# Designing a minibinder for replication terminator protein

The target is a bacterial replication terminator protein.

Target sequence: MSNKTFAEVLQDLRYGTLHDELTEKMQAVVNACISTGKAGSLTLQIKFKPGKSGELELTDTIKSTVPELEKGSSIMWATPEGNLQRQDPRQITIEGLKDIGREEYKNLKSV

Starting binder sequence: SSAEEEASTVTRRRRVRVPSGGGGGEPTFLIEARLDEETYTLTITATIGPGADADEAMTEFLEAADEFL

Folding the sequences together gives this model.
Amino acid sequence: MSNKTFAEVLQDLRYGTLHDELTEKMQAVVNACISTGKAGSLTLQIKFKPGKSGELELTDTIKSTVPELEKGSSIMWATPEGNLQRQDPRQITIEGLKDIGREEYKNLKSV
Amino acid sequence: SSAEEEASTVTRRRRVRVPSGGGGGEPTFLIEARLDEETYTLTITATIGPGADADEAMTEFLEAADEFL
Repeated sequence: MSNKTFAEVLQDLRYGTLHDELTEKMQAVVNACISTGKAGSLTLQIKFKPGKSGELELTDTIKSTVPELEKGSSIMWATPEGNLQRQDPRQITIEGLKDIGREEYKNLKSV
Repeated sequence: SSAEEEASTVTRRRRVRVPSGGGGGEPTFLIEARLDEETYTLTITATIGPGADADEAMTEFLEAADEFL
């Protein structure tokens, strides 16, 4: 029928760069699926734009979802200057908390 | 309905053969291809599970589009 399959058309797009990118992304998604036990995805969109002389311009977009294991979260605070730090810049020091907890020291037996 | 007949999207769902030899059948990939005739956009999406073979998935991915081209 046609002299070209879709795979052959892909080989012409960007001198095979599209095919190489798809292959790389498919490998990455598959490897991540194996590592994580989760599903991933790969999406190719090709837009066909007719040209003025009867040619057809193909434009491609490749997107992938590579599964990852959940990572721990981190809690940080922004200072008024916009910096991030691990401690609330308005945090009351331990010395400042002593009076608050003085009558509560009997409860500290469980702490 | 006439909206359904005027839909510019043709969807094909392709169920991927499970690589049954080693894994007990859980690993699959599903490939969907659709063509939006209003935007002239072909979209091929592979959903890939654990144990899928990358070469088989790539082959089926490319073949899913051949029915539209």

All structures and outcomes here are computed predictions, and none comes from measurement.

## 1. G21Y and F68I

Problem: In the starting binder, neither Gly21 in strand 1 nor Phe68 in helix 2 keeps steady contact with the target. What happens when G21Y and F68I are made together?

Solution: The pair is predicted to improve binding, and this mutant becomes the parent sequence for further edits. Neither new residue settles against the target, while binder Ile44 loses contact with target Phe6, and binder Leu62 with target Phe6 and Ala7. The contacts do not explain the gain, and neither edit can be credited alone.

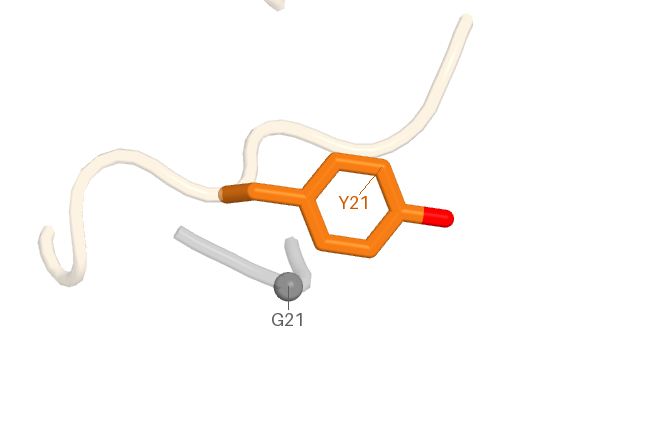
G21Y, with the old binder overlaid on the new pose, the old side chain gray and the new orange; target residues, blue in close-ups, are too distant to appear. In every panel, a dashed line is a polar contact in that particular model; the text goes by what most predictions agree on, which may be fewer bonds.

## 2. I48K

Problem: Binder Ile48, in strand 3, nestles against target Met26, Val29, Val30 and Cys33 and forms a backbone hydrogen bond with target Gly40. How does I48K fare?

Solution: Predicted affinity is far lower, and the edit is dropped. The mutant cannot be placed reliably on the target, so its contacts are unknown. Burying a charged amine among these nonpolar side chains probably costs too much, since it would shed water without gaining a partner.

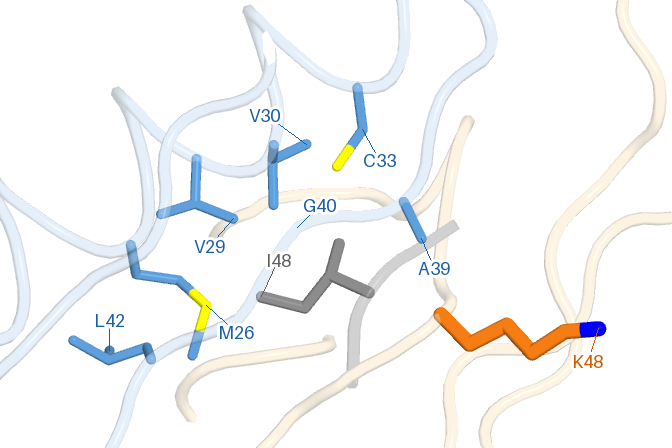
I48K with target Met26, Val29, Val30, Cys33 and Gly40.

## 3. Y40G

Problem: Binder Tyr40, in strand 3, meets target Phe48 through both packing and a backbone hydrogen bond. What follows when Y40G removes the side chain?

Solution: The mutant ranks about level with the parent sequence, which is retained. Gly40 loses the packing but keeps the hydrogen bond, suggesting that the ring adds little to the pairing of the strands.

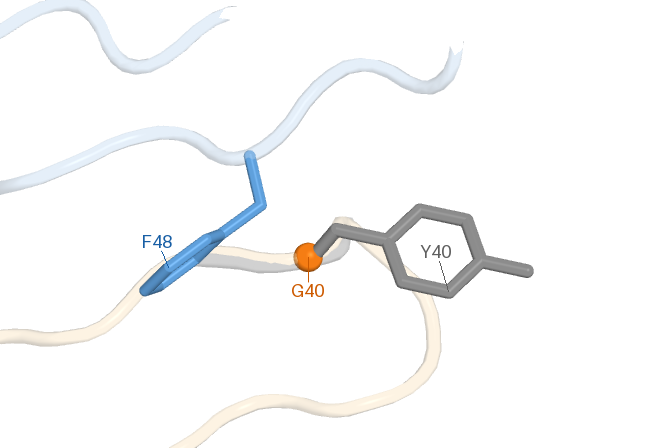
Y40G beside target Phe48.

## 4. L42H and L69V

Problem: Binder Leu42 in strand 3 and Leu69 at the chain's end both touch target Phe6, and Leu42 also pairs its backbone with target Ile46. What do L42H and L69V do together?

Solution: The modelled interaction gets weaker, so neither edit is kept. Val69 still touches target Phe6, whereas His42 keeps its backbone bond but lies against target Phe48 instead. Binder Ile48 also loses target Val30, and binder Leu62 loses target Leu10. A polar histidine may cover Phe6 poorly, though the two edits' effects cannot be separated.

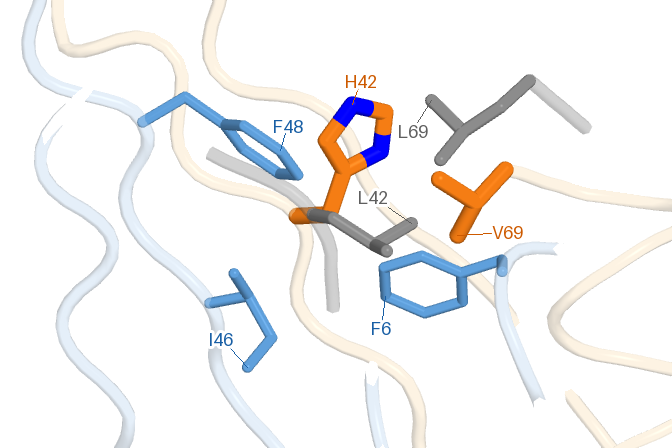
L42H and L69V with target Phe6, Ile46 and Phe48.

## 5. G49Y

Problem: Binder Gly49, at the end of strand 3, only grazes target Cys33 and Ala39. What comes of adding an aromatic ring with G49Y?

Solution: Predicted affinity is higher, and G49Y joins the parent sequence. Tyr49 rests on target Ala39, and neighbouring binder Pro50 gains contact with target Cys33, although binder Leu62 slips away from target Leu10. The likely benefit is fuller coverage of nonpolar surface that glycine leaves open.

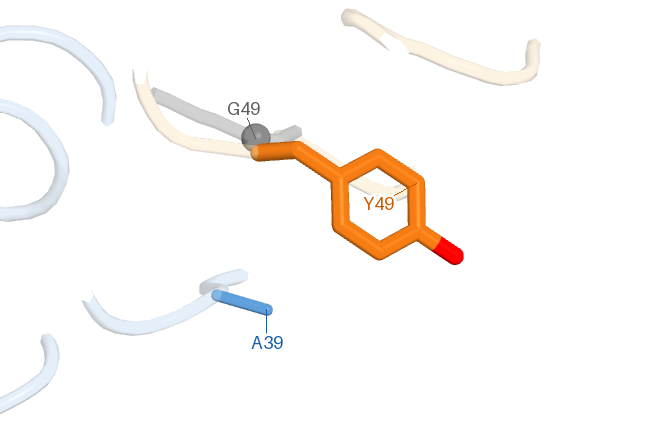
G49Y beside target Ala39.

## 6. Y40G and I44L

Problem: Binder Ile44, midway along strand 3, makes a backbone hydrogen bond with target Leu44, while binder Tyr40 bonds to and leans on target Phe48. How does combining Y40G with I44L turn out?

Solution: Predicted binding is essentially unchanged, and the parent sequence stays. Both positions keep their backbone bonds. The new leucine adds packing with target Leu44, but the packing on target Phe48 disappears, as does the hydrogen bond from binder Thr45 to target Thr43. Since Y40G alone is neutral, position 44 probably accepts either isomer.

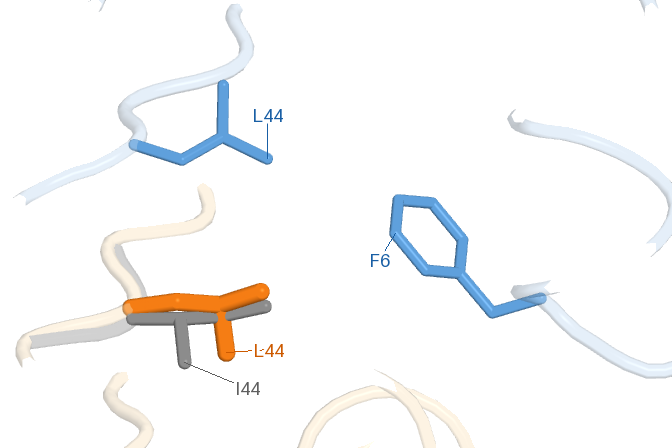
I44L with target Phe6 and Leu44.

## 7. M58Q

Problem: Binder Met58, in helix 2, lies across target Leu22, Thr23 and Met26. What is the effect of M58Q, which brings a polar side chain of similar length?

Solution: The ranking hardly moves, and Met58 stays. Gln58 preserves the packing and hydrogen-bonds to target His19 and Thr23. Binder Thr41 gains contact with target Lys47, and binder Leu62 with target Leu10 and Leu22. The new bonds may only repay the cost of taking the amide out of water.

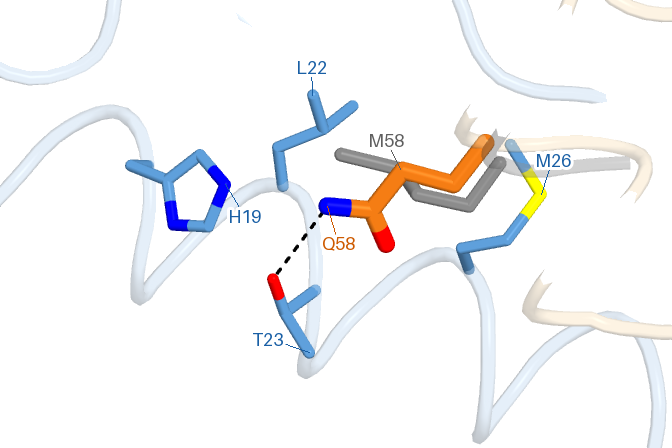
M58Q with target His19, Leu22, Thr23 and Met26.

## 8. T43V

Problem: Binder Thr43, in strand 3, hydrogen-bonds to target Gln45. What happens when T43V exchanges its hydroxyl for a methyl group?

Solution: The modelled interaction is about as strong as before, and the edit is set aside. Val43 sits against target Gln45 without the bond, and binder Leu62 regains target Leu10. Valine's similar, strand-friendly shape may be all this position needs.

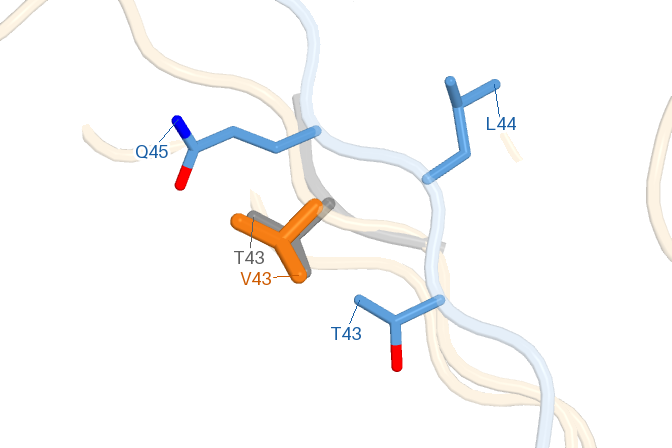
T43V with target Thr43, Leu44 and Gln45.

## 9. A52I

Problem: Binder Ala52, in the loop between strand 3 and helix 2, just brushes target Val30. How does the bulkier A52I compare?

Solution: This mutant ranks far lower and is discarded. Ile52 still makes only glancing contact, while binder Ile48 loses target Val30 and picks up target Ser41. A branched side chain may distort the loop and shift Ile48 in its hydrophobic seat.

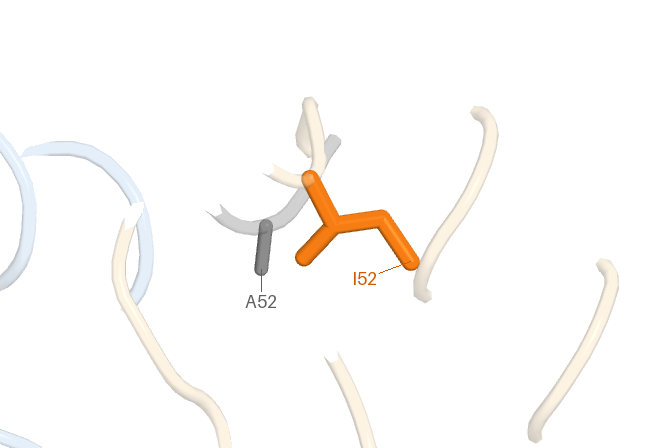
A52I, with no target residue near enough to be drawn.

## 10. L62M

Problem: In the parent sequence, binder Leu62 in helix 2 scarcely reaches target Leu10 and His19. What does the longer side chain of L62M do?

Solution: Predicted affinity holds about steady, so Leu62 remains. Met62 makes fuller contact with both target residues, but binder Asp66 loses its packing with target Thr5. These changes may offset each other.

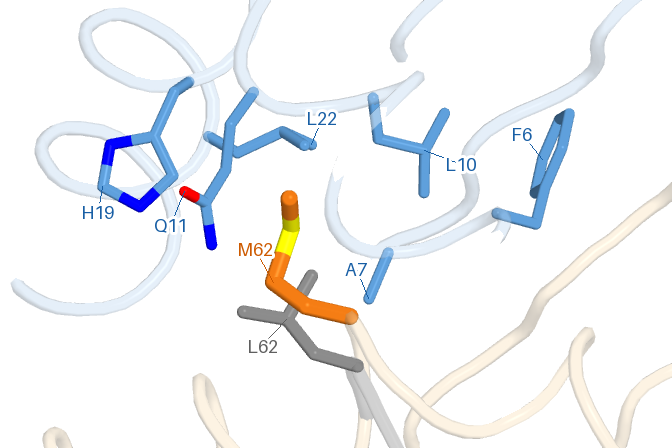
L62M amid target Phe6, Ala7, Leu10, Gln11, His19 and Leu22.

## 11. T45F

Problem: Binder Thr45, in strand 3, shares a hydrogen bond with target Thr43. Where does T45F rank?

Solution: It ranks roughly alongside the parent sequence and is not adopted. Phe45 trades the bond for packing against target Ser41 and Thr43, and binder Phe61 gains contact with target Leu42. The added surface plausibly compensates for the lost polar interaction.

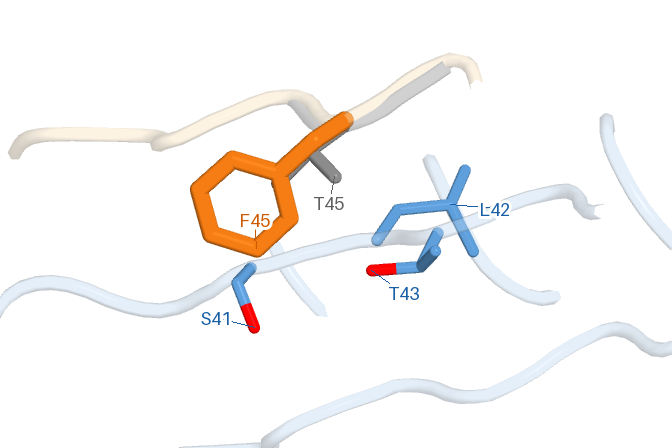
T45F with target Ser41, Leu42 and Thr43.

## 12. L42K

Problem: Binder Leu42 contacts target Phe6 and pairs with the backbone of target Ile46. What does L42K do as a single edit?

Solution: It is predicted to impair binding, and leucine is retained. Lys42 keeps the backbone bond but loses target Phe6, as histidine does in mutant 4. Both results suggest that this aromatic ring prefers a nonpolar neighbour.

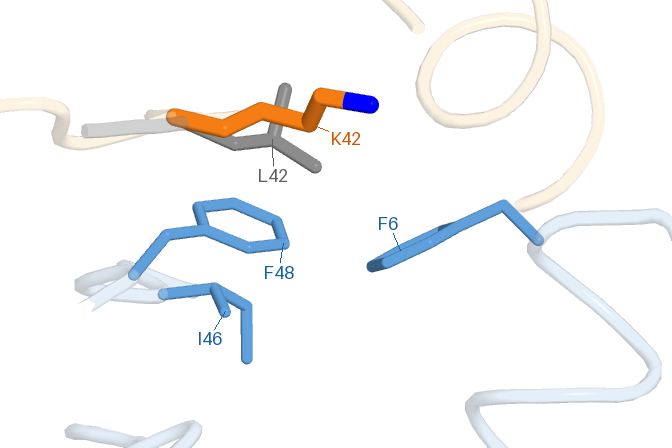
L42K with target Phe6, Ile46 and Phe48.

## 13. M58V

Problem: Binder Met58 spans target Leu22, Thr23 and Met26. What follows from M58V, which is still hydrophobic but short and branched?

Solution: Predicted affinity is lower, and the parent sequence stands. Of those partners, Val58 reaches only Met26. Because glutamine is tolerated here, reach seems to matter more than hydrophobicity, and valine's poor fit to helices may also contribute.

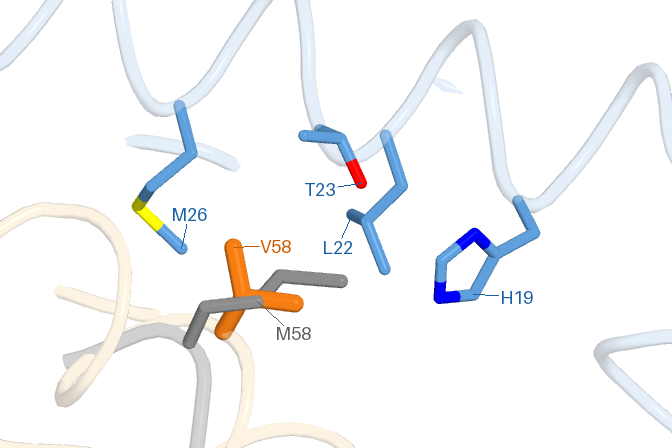
M58V with target His19, Leu22, Thr23 and Met26.

## 14. T9Y and Y40G

Problem: Binder Thr9, in helix 1, has no lasting target contact, while binder Tyr40 has its packing and backbone bond with target Phe48. What results from T9Y together with Y40G?

Solution: Little changes in predicted binding, and neither edit is carried forward. Tyr9 finds no steady partner, Gly40 again keeps only the backbone bond, and binder Leu62 regains target Leu10. The ring at position 40 once more appears dispensable.

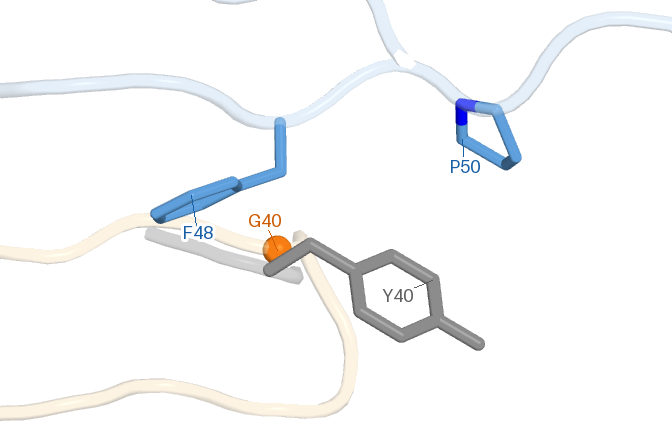
Y40G with target Phe48 and Pro50.

## 15. A65N

Problem: Binder Ala65, in helix 2, sits against target Phe6. How does the larger, polar side chain of A65N fare?

Solution: The modelled interaction weakens, so alanine stays. Asn65 still touches target Phe6, but binder Asp66 no longer packs against target Thr5 or Phe6. New contacts of binder Phe61 with target Leu42 and binder Leu62 with target Leu10 do not compensate. The amide probably suits this close, nonpolar spot poorly and nudges the helix end aside.

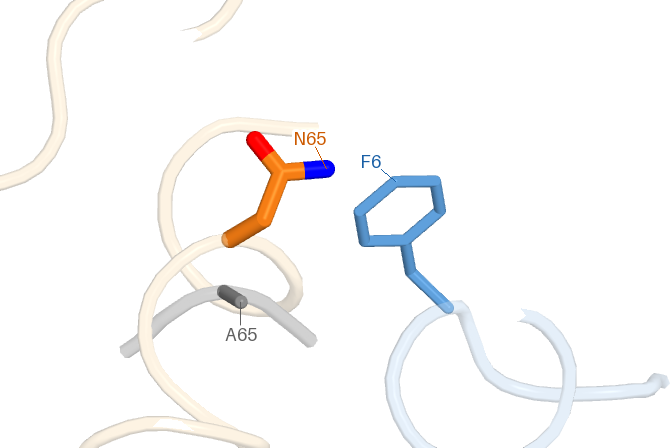
A65N beside target Phe6.

## 16. P50A

Problem: Binder Pro50, in the loop after strand 3, touches target Cys33, Gly37 and Lys38. What happens when P50A removes its ring?

Solution: The ranking is much the same, and the parent sequence keeps proline. Ala50 only skims target Cys33 and Gly37, so the proline's packing appears to contribute little.

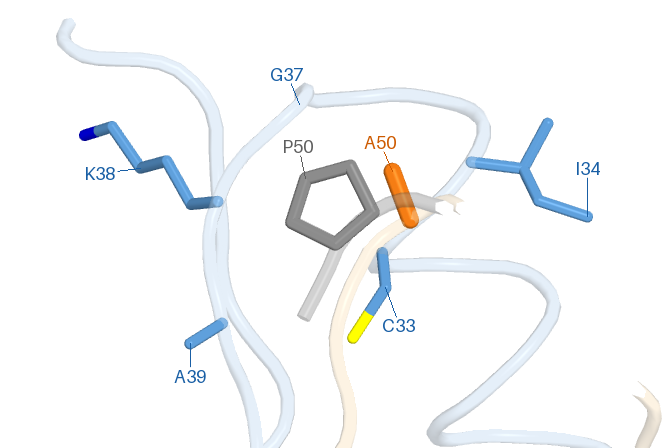
P50A with target Cys33, Ile34, Gly37, Lys38 and Ala39.

## What this target wants from a binder

The best design overall is mutant 5, which carries G21Y, F68I and G49Y. It ranks far higher than the start, and its interface is predicted with confidence.

Final binder sequence: SSAEEEASTVTRRRRVRVPSYGGGGEPTFLIEARLDEETYTLTITATIYPGADADEAMTEFLEAADEIL

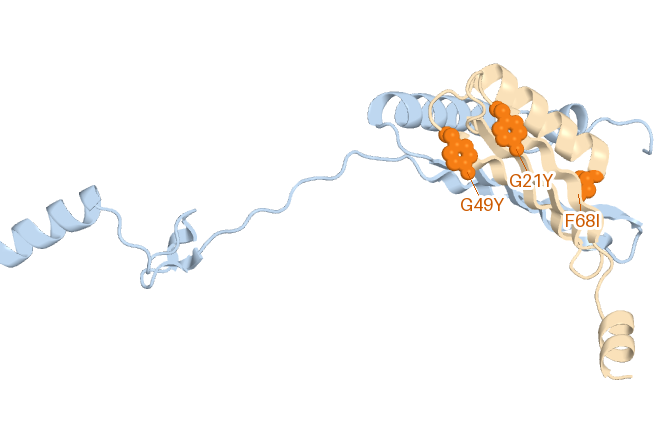
The whole final complex, with the target pale blue, the binder pale orange and the side chains that differ from the start as orange spheres.

The predictions favor a binder strand whose backbone, at positions 40, 42, 44, 46 and 48, pairs with the target strand running from Gly40 to Phe48. Beside it, binder helix 2 covers nonpolar target surface, with Phe61 against target Leu22, Met26 and Leu44.

Among the binder's side chains, they favor hydrophobic Ile48 against target Met26, Val29, Val30 and Cys33, with tyrosine at 49 over target Ala39 and a small residue at 52. Target Phe6 is best served by nonpolar binder Leu42 and small Ala65. Position 58 calls for a long side chain, either methionine or glutamine. Binder positions 40, 43, 44, 45, 50 and 62 tolerate the replacements tried, and extra contacts there bring no clear predicted gain.

The changes to avoid, by these predictions, are above all lysine at 48 and branched bulk at 52, followed by lysine and possibly other polar residues at 42, a short branched residue at 58, and a larger polar one at 65.